Side-chain swaps in an antibody Fv against a Bacillota acyltransferase

The target is an acyltransferase from Bacillota: MGVVSKIIDRVARRNPIEYARKLGVKVGNECRFTGNPGWGSEPWLIQIGNHVLLSSDIKFITHDAATFLFRDTEAYKNVFKFAPIVIQDNCFIGMRATILPGVEIGLNSIVAAGSVVTRSVPPGEVWGDCPKTRII

The starting Fv, with each chain numbered sequentially: VH: EVQLVQSGAEVKKPGESLKISCKGSGYDFTDYAIGWVRQMPGKGLEWMGMINIILSKIYYSEKFKVQVTISADKSISTAYLQWSSLKASDTAMYYCARLNKQGSRSADYWGQGTLVTVSS VL: DIVMTQTPLSLSVTPGQPASISCRSSQSLTFSSNFNYLHWYLQKPGQSPQLLIYEASNRFSGVPDRFSGSGSGTDFTLKISRVEAEDVGVYYCMQIYIIPLTFGQGTKVEIK

Structure prediction before any mutation:
């Protein structure tokens, strides 16, 4: 990896929304990213709606390494779980959250900082360490 | 205004190497991925692979992974498809295409094609 | 690999009549929010392919209203409401869900 390539990457990351779109992520309007999320190997499987705030250090996973334990058997040798991730309109994703494959975060939802989102979040819900409460 | 211009037709013998090019103009070349598509004579379209220009990440169809090399030179807005040793079965039309950046990955602009003929 | 199966493989259509092309995938190309990882292309005789419909139902810029796409899951349809002479060519569906990306076999549309 050359110095010129590293400089180009840093400049592109200054506009994280445009950088995500160049990678293939579908990003709606009126969004704010306060950092550069980890988009993984299949960024075209990720869709971000309108008016979404992504905090820093967000990580998206579009295929699950959990099948690794089964890939050594003949039946599962080439099996990967691939699934899209969708964040609907008006969502807030807290700092350091990890979003797993196949998760849809419904309209007007909040994901707490540090959360690992393992299943879809219904509209208007809060996901995280706190008791589940509807606050939007 | 957006154009993808491919290098000209090639007539080659088995065992020869070949590098064909696809030059993008009328847009910021680094903003879009470039895909390569093969069409054998009288046949349909086959996706060979693509390169994400910014990431310098190359995705191959397993069928083609050993047979070709995909690369790009950002400084001259050009993507490449390369064989180290051609076979007669490589006779085909090869298209490059620009992949839309907004997550759709639709091939919105295509090169004119490069006809490669490999015969003894 | 996701197998894309088009039917019919060939159509002969009287000008002004409708045409319908089916595309079936070996696994779902739809994810919960009606996002469909499927595109349609037309390759006119002697030309490069051109994008018609993206994400199953959205017409690409400059594509006439007579083209429409629909479907979800594993079943997708391209319709031409009134076929014109310039619509002759081979139509391909393409999935973009899993690498390798794959095309259908193509549907040749001719005017009779």
């Amino acid at each position: 990896m050359g110095v010129v390539s590293k400089i180009i990457d840093r400049v592109a990351r200054r506009n994280p929304i445009e950088y995500a779109r160049k990678l293939g992520v579908k990003v709606g309007n009126e969004c704010r990213f306060t950092g550069n999320p980890g988009w993984g190997s299949e960024p075209w499987l990720i869709q971000i709606g309108n008016h979404v705030l992504l905090s820093s250090d967000i990580k998206f996973i579009t295929h699950d390494a959990a099948t690794f334990l089964f890939r050594d058997t003949e039946a599962y040798k080439n099996v990967f779980k691939f699934a899209p991730i969708v964040i609907q309109d008006n969502c807030f994703i807290g700092m350091r959250a990890t979003i797993l494959p196949g998760v849809e975060i419904g309209l007007n939802s909040i994901v707490a900082a540090g959360s690992v989102v393992t299943r879809s979040v219904p509209p208007g819900e809060v996901w995280g360490d706190c008791p589940k409460t509807r606050i939007i | 205004e957006v154009q993808l211009v491919q290098s000209g037709a090639e007539v080659k013998k088995p065992g020869e190497s070949l590098k064909i090019s696809c030059k993008g103009s009328g847009y910021d070349f680094t903003d879009y991925a470039i895909g390569w598509v093969r069409q054998m004579p009288g046949k349909g379209l086959e996706w060979m692979g693509m390169i994400n220009i910014i990431l310098s990440k190359i995705y191959y169809s397993e069928k083609f992974k050993v047979q070709v090399t995909i690369s790009a030179d950002k400084s001259i807005s050009t993507a490449y498809l390369q064989w180290s040793s051609l076979k007669a079965s490589d006779t085909a039309m090869y298209y490059c295409a620009r992949l839309n950046k907004q997550g759709s990955r639709s091939a919105d602009y295509w090169g004119q094609g490069t006809l490669v003929t490999v015969s003894s | 690999d996701i197998v894309m199966t088009q039917t019919p493989l060939s159509l002969s259509v009287t000008p002004g009549q409708p045409a319908s092309i089916s595309c079936r995938s070996s696994q779902s190309l739809t994810f919960s929010s009606n996002f469909n990882y499927l595109h349609w292309y037309l390759q006119k005789p002697g030309q490069s392919p051109q994008l018609l419909i993206y994400e199953a139902s959205n017409r690409f810029s400059g594509v006439p209203d007579r083209f429409s796409g629909s479907g979800s899951g594993t079943d997708f349809t391209l319709k031409i409401s009134r076929v014109e002479a310039e619509d002759v060519g081979v139509y391909y569906c393409m999935q973009i869900y899993i690498i390798p990306l794959t095309f259908g076999q193509g549907t040749k549309v001719e005017i009779k």

All structures and binding outcomes here are computed predictions, and none has been tested by experiment.

1. Should I expect light-chain Ser33Thr, in CDR-L1 of a starting design with no reliably placed contacts, to boost binding? No, expect little change. The added methyl group leaves the Fv without a dependable position on the target, and the start remains the parent sequence.

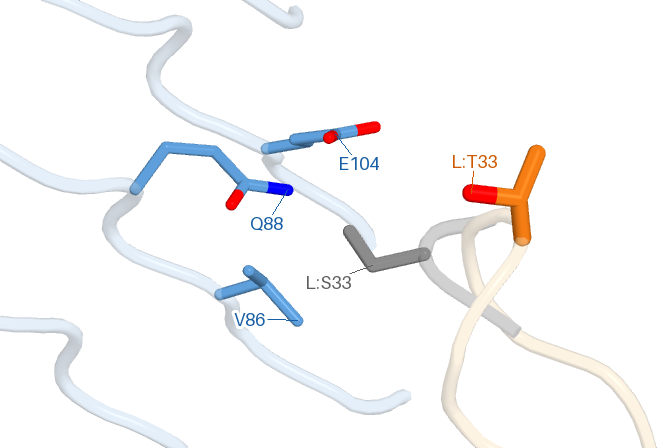
Light-chain Ser33Thr, with the old side chain in gray, the new one in orange, and target Val86, Gln88 and Glu104 in blue. Here and below, any dashes link polar atoms that lie close in one sampled model; the text goes by what most predictions agree on, which may be fewer bonds.

2. If light-chain Tyr37Phe were made in the same loop, where the tyrosine's contacts are equally uncertain, would you call the result a stronger or weaker binder? Far stronger, by prediction, and it becomes the parent sequence. The complex is now well defined, with Phe37 against target Leu45 and Pro84. Only a hydroxyl is removed, which suggests that this nonpolar patch is a costly place to bury a polar group.

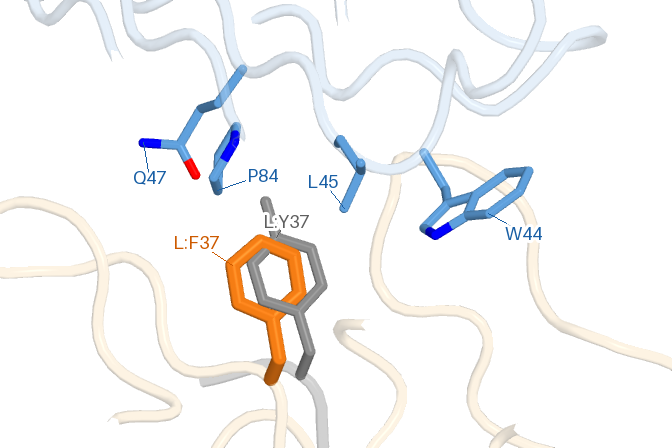
Light-chain Tyr37Phe with target Trp44, Leu45, Gln47 and Pro84.

3. How would you characterise the impact on the bound state of light-chain Ile96Leu, at a CDR-L3 residue that grazes target Trp44? The modelled bound state is essentially unaltered, so Ile96 stays. Leucine makes the same glancing contact, probably too slight for the branching of the side chain to matter.

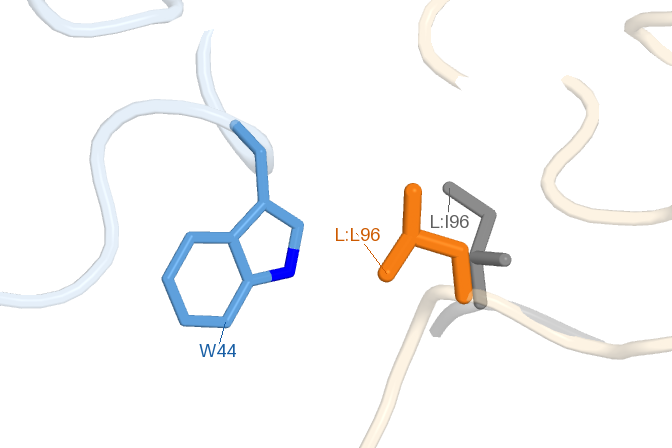
Light-chain Ile96Leu with target Trp44.

4. Light-chain Phe31, in CDR-L1, lies across target Pro84, Ile85, Val86, Gly102, Val103 and Glu104. Could you estimate whether Phe31Trp strengthens, weakens or preserves binding? It weakens binding, by this prediction, and is dropped. The Fv can no longer be placed reliably, perhaps because the larger indole does not fit where the phenyl ring does.

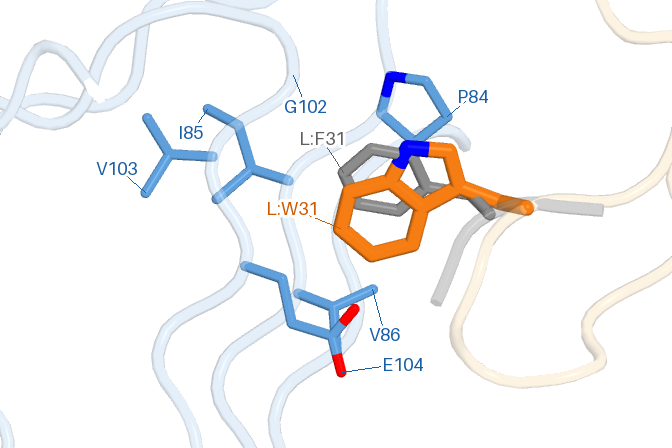
Light-chain Phe31Trp with target Pro84 to Val86 and Gly102 to Glu104.

5. Light-chain Ser32 hydrogen-bonds to target Gln88 and Glu104. What is your verdict on Ser32Tyr: a help, a hindrance, or neither? A large predicted hindrance, so serine stays. No trustworthy arrangement of the complex emerges. Tyrosine keeps a hydroxyl but holds it much farther out, probably overshooting both partners while crowding the site.

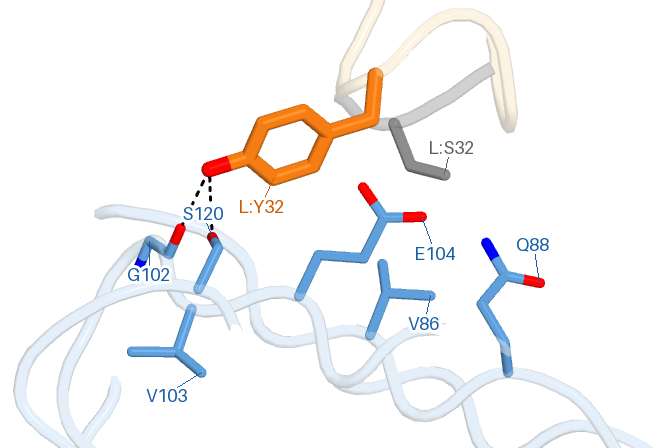
Light-chain Ser32Tyr with target residues including Val86, Gln88 and Glu104.

6. Does light-chain Phe31Pro, replacing the ring that covers the target patch around Val86 and Val103, favour or disfavour binding? It is predicted to disfavour binding and is set aside. The binding geometry becomes uncertain. Proline offers less surface and restricts the backbone, and either could unsettle CDR-L1.

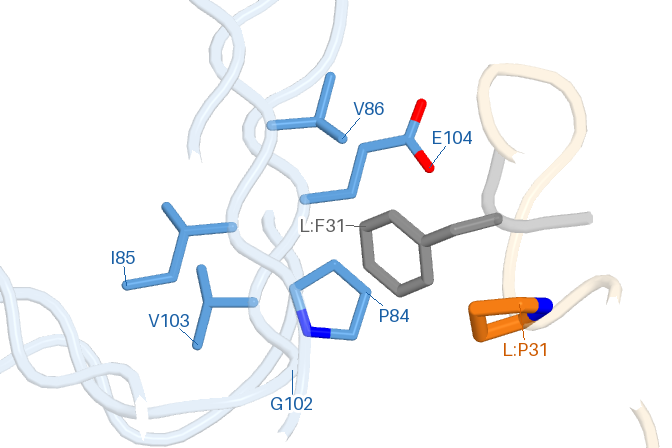
Light-chain Phe31Pro with target Pro84 to Val86 and Gly102 to Glu104.

7. Heavy-chain Ile54, in CDR-H2, rests on Tyr19 and Leu23 of a target helix. Should I expect Ile54Phe to boost binding? No, expect a steep decline, and Ile54 is retained. With no reliable complex to inspect, a plausible reason is that the rigid ring is too bulky to sit against the helix.

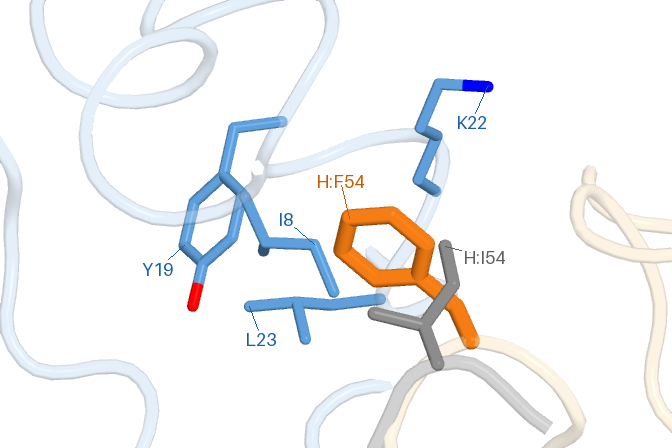
Heavy-chain Ile54Phe with target Ile8, Tyr19, Lys22 and Leu23.

8. If light-chain Phe31Met replaced the ring spanning target Pro84 to Val86 and Gly102 to Glu104, would the binder be stronger or weaker? Much weaker, as modelled, so Phe31 stays. The Fv again has no settled placement. Methionine is nonpolar but flexible, which suggests that the patch needs the flat shape of phenylalanine as well as its hydrophobicity.

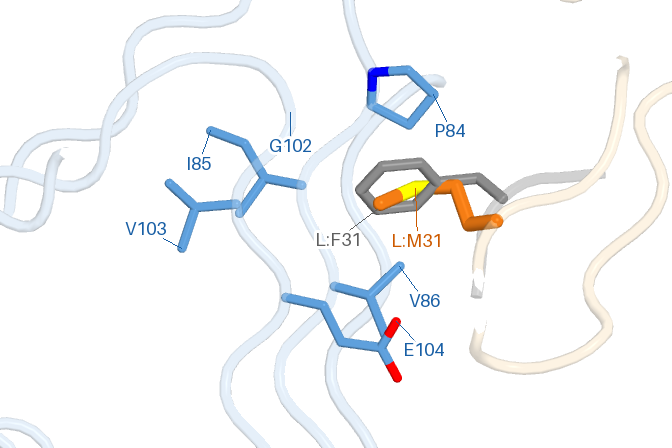
Light-chain Phe31Met with target Pro84 to Val86 and Gly102 to Glu104.

9. Heavy-chain Asp31, in CDR-H1, lies against target Lys22 and forms a salt bridge with it, while heavy-chain Met50, in CDR-H2, contacts target Trp44. How do Asp31Gln and Met50Leu together affect the bound state? The computed bound state is strongly destabilised, and neither swap is kept. The new contacts cannot be assigned. Glutamine gives up the charge and leucine may fit the tryptophan less well, but this step cannot separate the two.

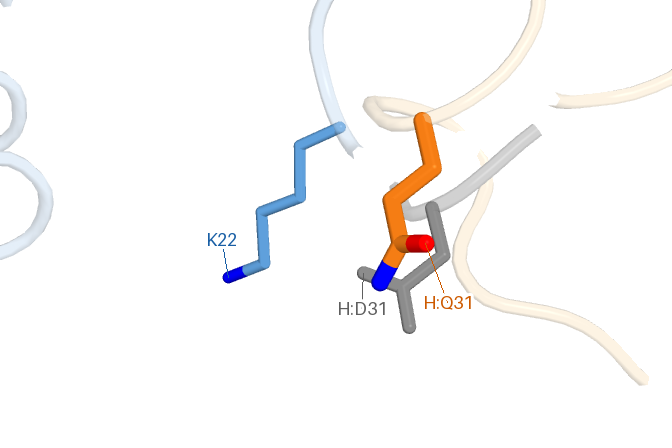
Heavy-chain Asp31Gln with target Lys22.

10. Heavy-chain Arg105, in CDR-H3, hydrogen-bonds to the backbone of target Leu23 and leans on target Trp44, and light-chain Tyr97, in CDR-L3, meets target Leu45 and Pro84. What is your best estimate for Arg105Leu with Tyr97Leu? The pair strengthens predicted binding, and both enter the parent sequence. Leu105 keeps the Trp44 contact and Leu97 the Pro84 contact. Heavy-chain Ser104 gains a hydrogen bond to the target Trp44 backbone and light-chain Phe35 reaches target Lys26, while heavy-chain Gln102 leaves target Arg21. Smaller nonpolar side chains may let the loops settle better, though neither swap can be credited alone.

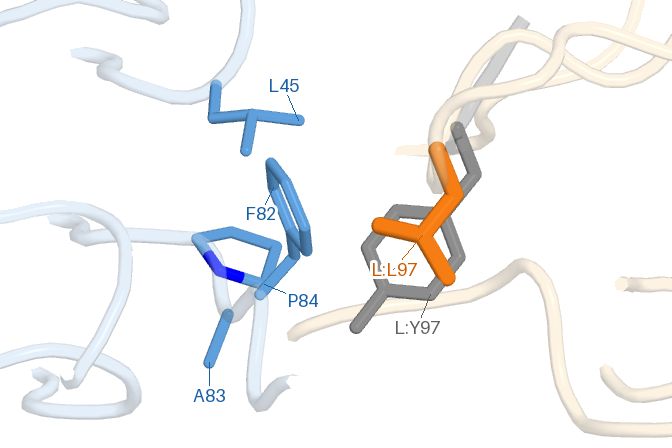
Light-chain Tyr97Leu with target Leu45, Phe82, Ala83 and Pro84.

11. In CDR-H2, heavy-chain Asn52 brushes target Leu23, and heavy-chain Tyr59 contacts target Ser41 and Trp44, hydrogen-bonding to the Ser41 backbone. Are Asn52Ile and Tyr59Leu together a help, a hindrance, or neither? A hindrance, by prediction, and both are dropped. Each new side chain touches target Trp44, but the Ser41 bond is gone, and heavy-chain Ile54, Leu55 and Ser104 lose interactions too. These losses seem to outweigh new contacts with target Arg21, Lys22 and Leu23.

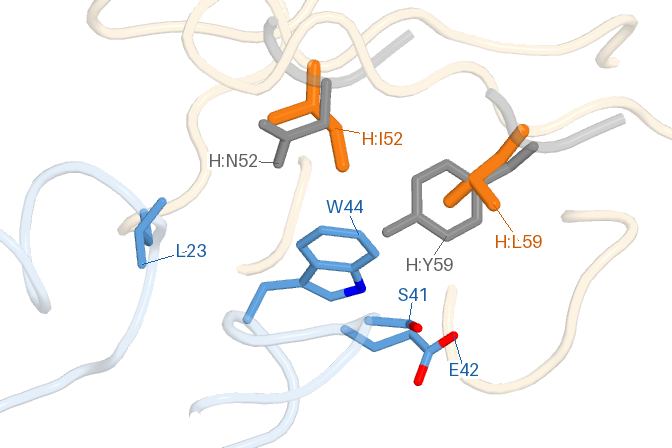
Heavy-chain Tyr59Leu and Asn52Ile with target Leu23, Ser41, Glu42 and Trp44.

12. In CDR-H3, heavy-chain Lys101 sits against target Lys22, and heavy-chain Leu105 against target Trp44. Does Lys101Ile with Leu105Arg favour or disfavour binding? The pair strongly disfavours modelled binding and is not kept. Ile101 contacts target Gly24 and Trp44. Arg105 touches that tryptophan and bonds to its backbone, but brings positive charge close to target Lys26. Repulsion may contribute, as may lost packing on target Tyr19, Lys22 and Ser41.

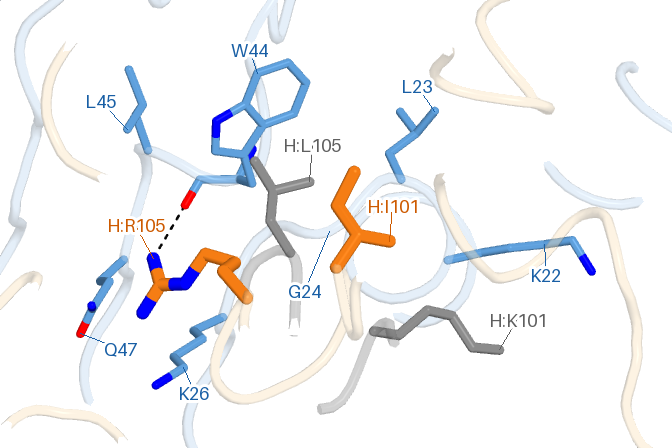
Heavy-chain Lys101Ile and Leu105Arg with target residues including Lys22, Gly24, Lys26 and Trp44.

13. Light-chain Ile98, in CDR-L3, lies against target Phe82. Should I expect Ile98Gln to boost binding? Yes, a boost is predicted, and the swap joins the parent sequence. Glutamine preserves the contact and adds a hydrogen bond to the backbone of this target loop residue. That bond probably accounts for the gain, even though heavy-chain Tyr59 loses its packing against target Ser41.

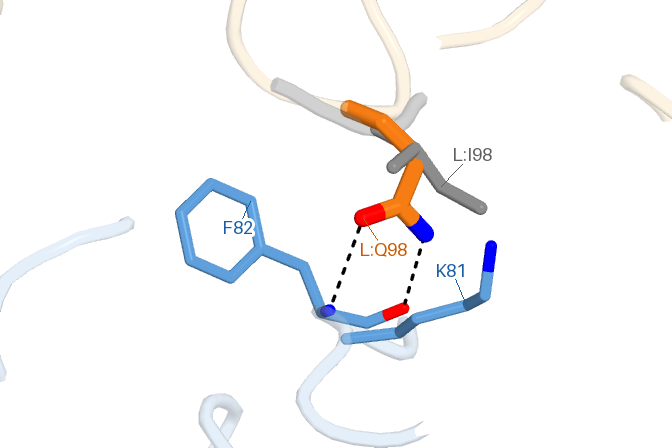
Light-chain Ile98Gln with target Lys81 and Phe82.

14. If heavy-chain Lys101Ile were made alone, replacing the lysine that rests on target Lys22, would you call the binder stronger or weaker? Weaker, as computed, so Lys101 stays. Isoleucine only skims target Leu23, Gly24 and Trp44. Heavy-chain Gln102 regains target Arg21, but heavy-chain Asp31 and Ile54 lose packing on the helix, and heavy-chain Ser104 loses its hydrogen bond. The long, unbranched lysine may help seat the surrounding loops.

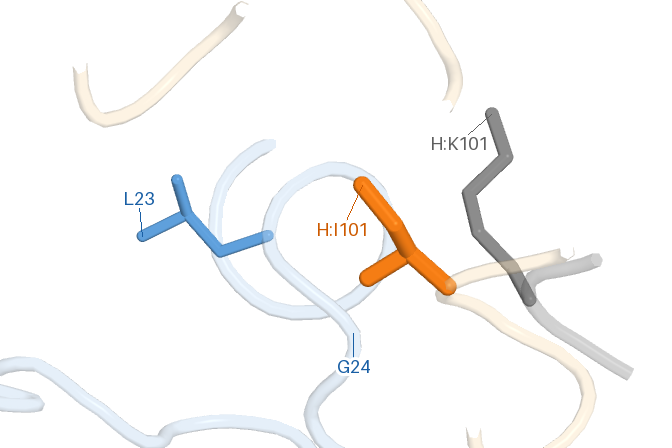
Heavy-chain Lys101Ile with target Leu23 and Gly24, the old binder overlaid on the new pose.

15. Light-chain Glu55, in CDR-L2, forms a salt bridge with target Lys26. How would you characterise the impact of Glu55Tyr? The predicted bound state is destabilised, and glutamate is retained. Tyrosine hydrogen-bonds to target Gln47, but Lys26 loses both its charge partner and its contact with light-chain Phe35, and heavy-chain contacts along the target helix shift. A neutral hydrogen bond seems a poor exchange for the ion pair.

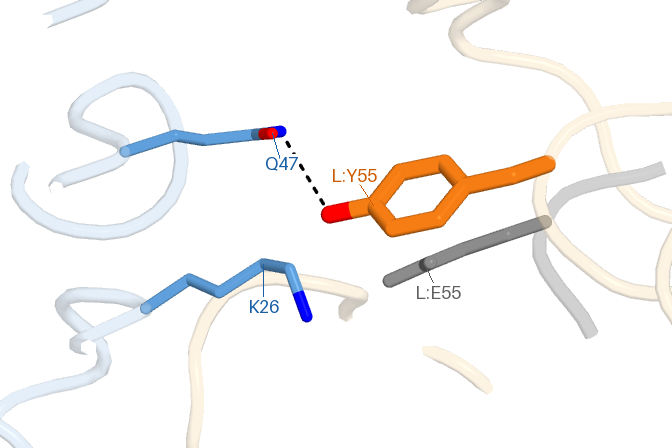
Light-chain Glu55Tyr with target Lys26 and Gln47.

16. Heavy-chain Tyr59 bonds to the target Ser41 backbone and touches target Trp44, while light-chain Phe31 covers target Pro84 to Val86 and Gly102 to Glu104. Would you estimate that Tyr59Phe with Phe31Arg strengthens, weakens or preserves binding? It greatly weakens binding, by this prediction, and both swaps are dropped. Phe59 touches Ser41 and Trp44 but lacks the bonding hydroxyl. Arg31 reaches only Pro84 and Gly102, bonding to the latter's backbone. Poorer coverage would fit the other swaps of Phe31, though the missing hydroxyl may share the blame.

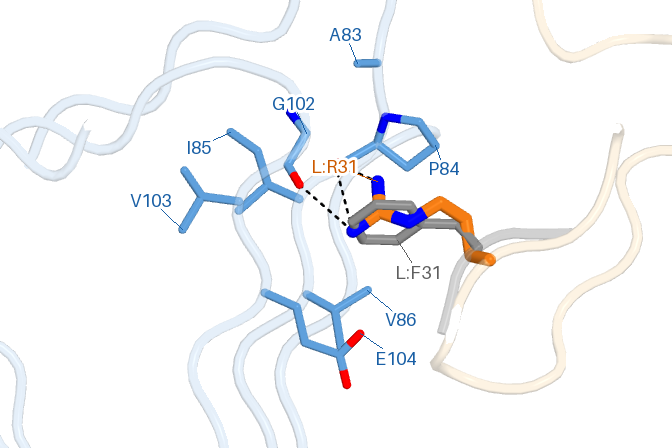
Light-chain Phe31Arg with target Ala83 to Val86 and Gly102 to Glu104.

17. Heavy-chain Gly103, in CDR-H3, makes marginal contact with target Lys26. Could you give me your verdict on Gly103Gln: a help or a hindrance? Neither, really, as modelled, and the parent sequence is unchanged. Glutamine also just grazes Lys26. Heavy-chain Asp28, Thr30 and Asn52 gain polar interactions while heavy-chain Asp31, Lys101 and Ser104 lose contacts, and these shifts may roughly cancel.

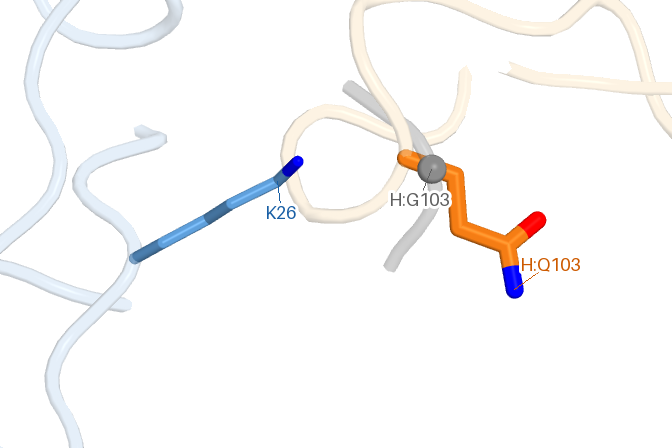
Heavy-chain Gly103Gln with target Lys26.

The best design in the series carries heavy-chain Arg105Leu and light-chain Tyr37Phe, Tyr97Leu and Ile98Gln. It has a confidently modelled interface and is predicted to bind far better than the start.

Its sequence is: VH: EVQLVQSGAEVKKPGESLKISCKGSGYDFTDYAIGWVRQMPGKGLEWMGMINIILSKIYYSEKFKVQVTISADKSISTAYLQWSSLKASDTAMYYCARLNKQGSLSADYWGQGTLVTVSS VL: DIVMTQTPLSLSVTPGQPASISCRSSQSLTFSSNFNFLHWYLQKPGQSPQLLIYEASNRFSGVPDRFSGSGSGTDFTLKISRVEAEDVGVYYCMQILQIPLTFGQGTKVEIK

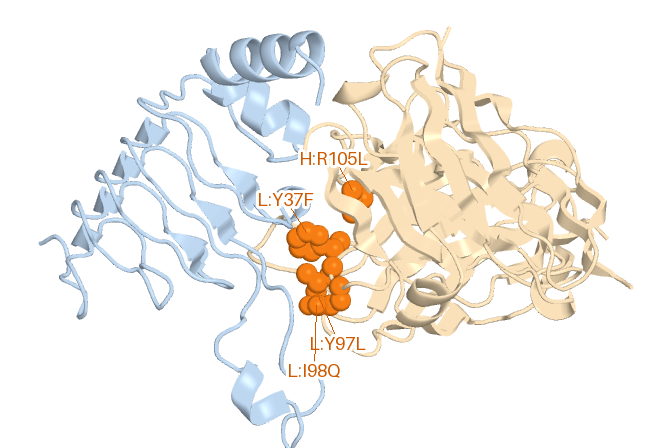
The whole final complex, with the target in pale blue, the binder in pale orange, and side chains that differ from the start as orange spheres.

What does this target want from a binder? On the light chain, the predictions favour phenylalanine at 37 against target Leu45 and Pro84, and phenylalanine at 31 across the patch around target Val86 and Val103. They also favour well-placed polar partners: a small Ser32 for target Gln88 and Glu104, an acidic Glu55 for target Lys26, and Gln98 for the target Phe82 backbone.

On the heavy chain, they favour Ile54 and Lys101 along the target helix. With evidence only from paired swaps, they also favour heavy-chain Asp31 opposite target Lys22, heavy-chain Met50, Tyr59 and Leu105 around target Trp44, and light-chain Leu97 on target Pro84.

The predictions argue against a ring hydroxyl at light-chain 37, bulky rings at light-chain 32 or heavy-chain 54, and any tested replacement of light-chain Phe31. Near target Lys26, they discourage giving up the salt bridge and, more tentatively, adding a positive charge.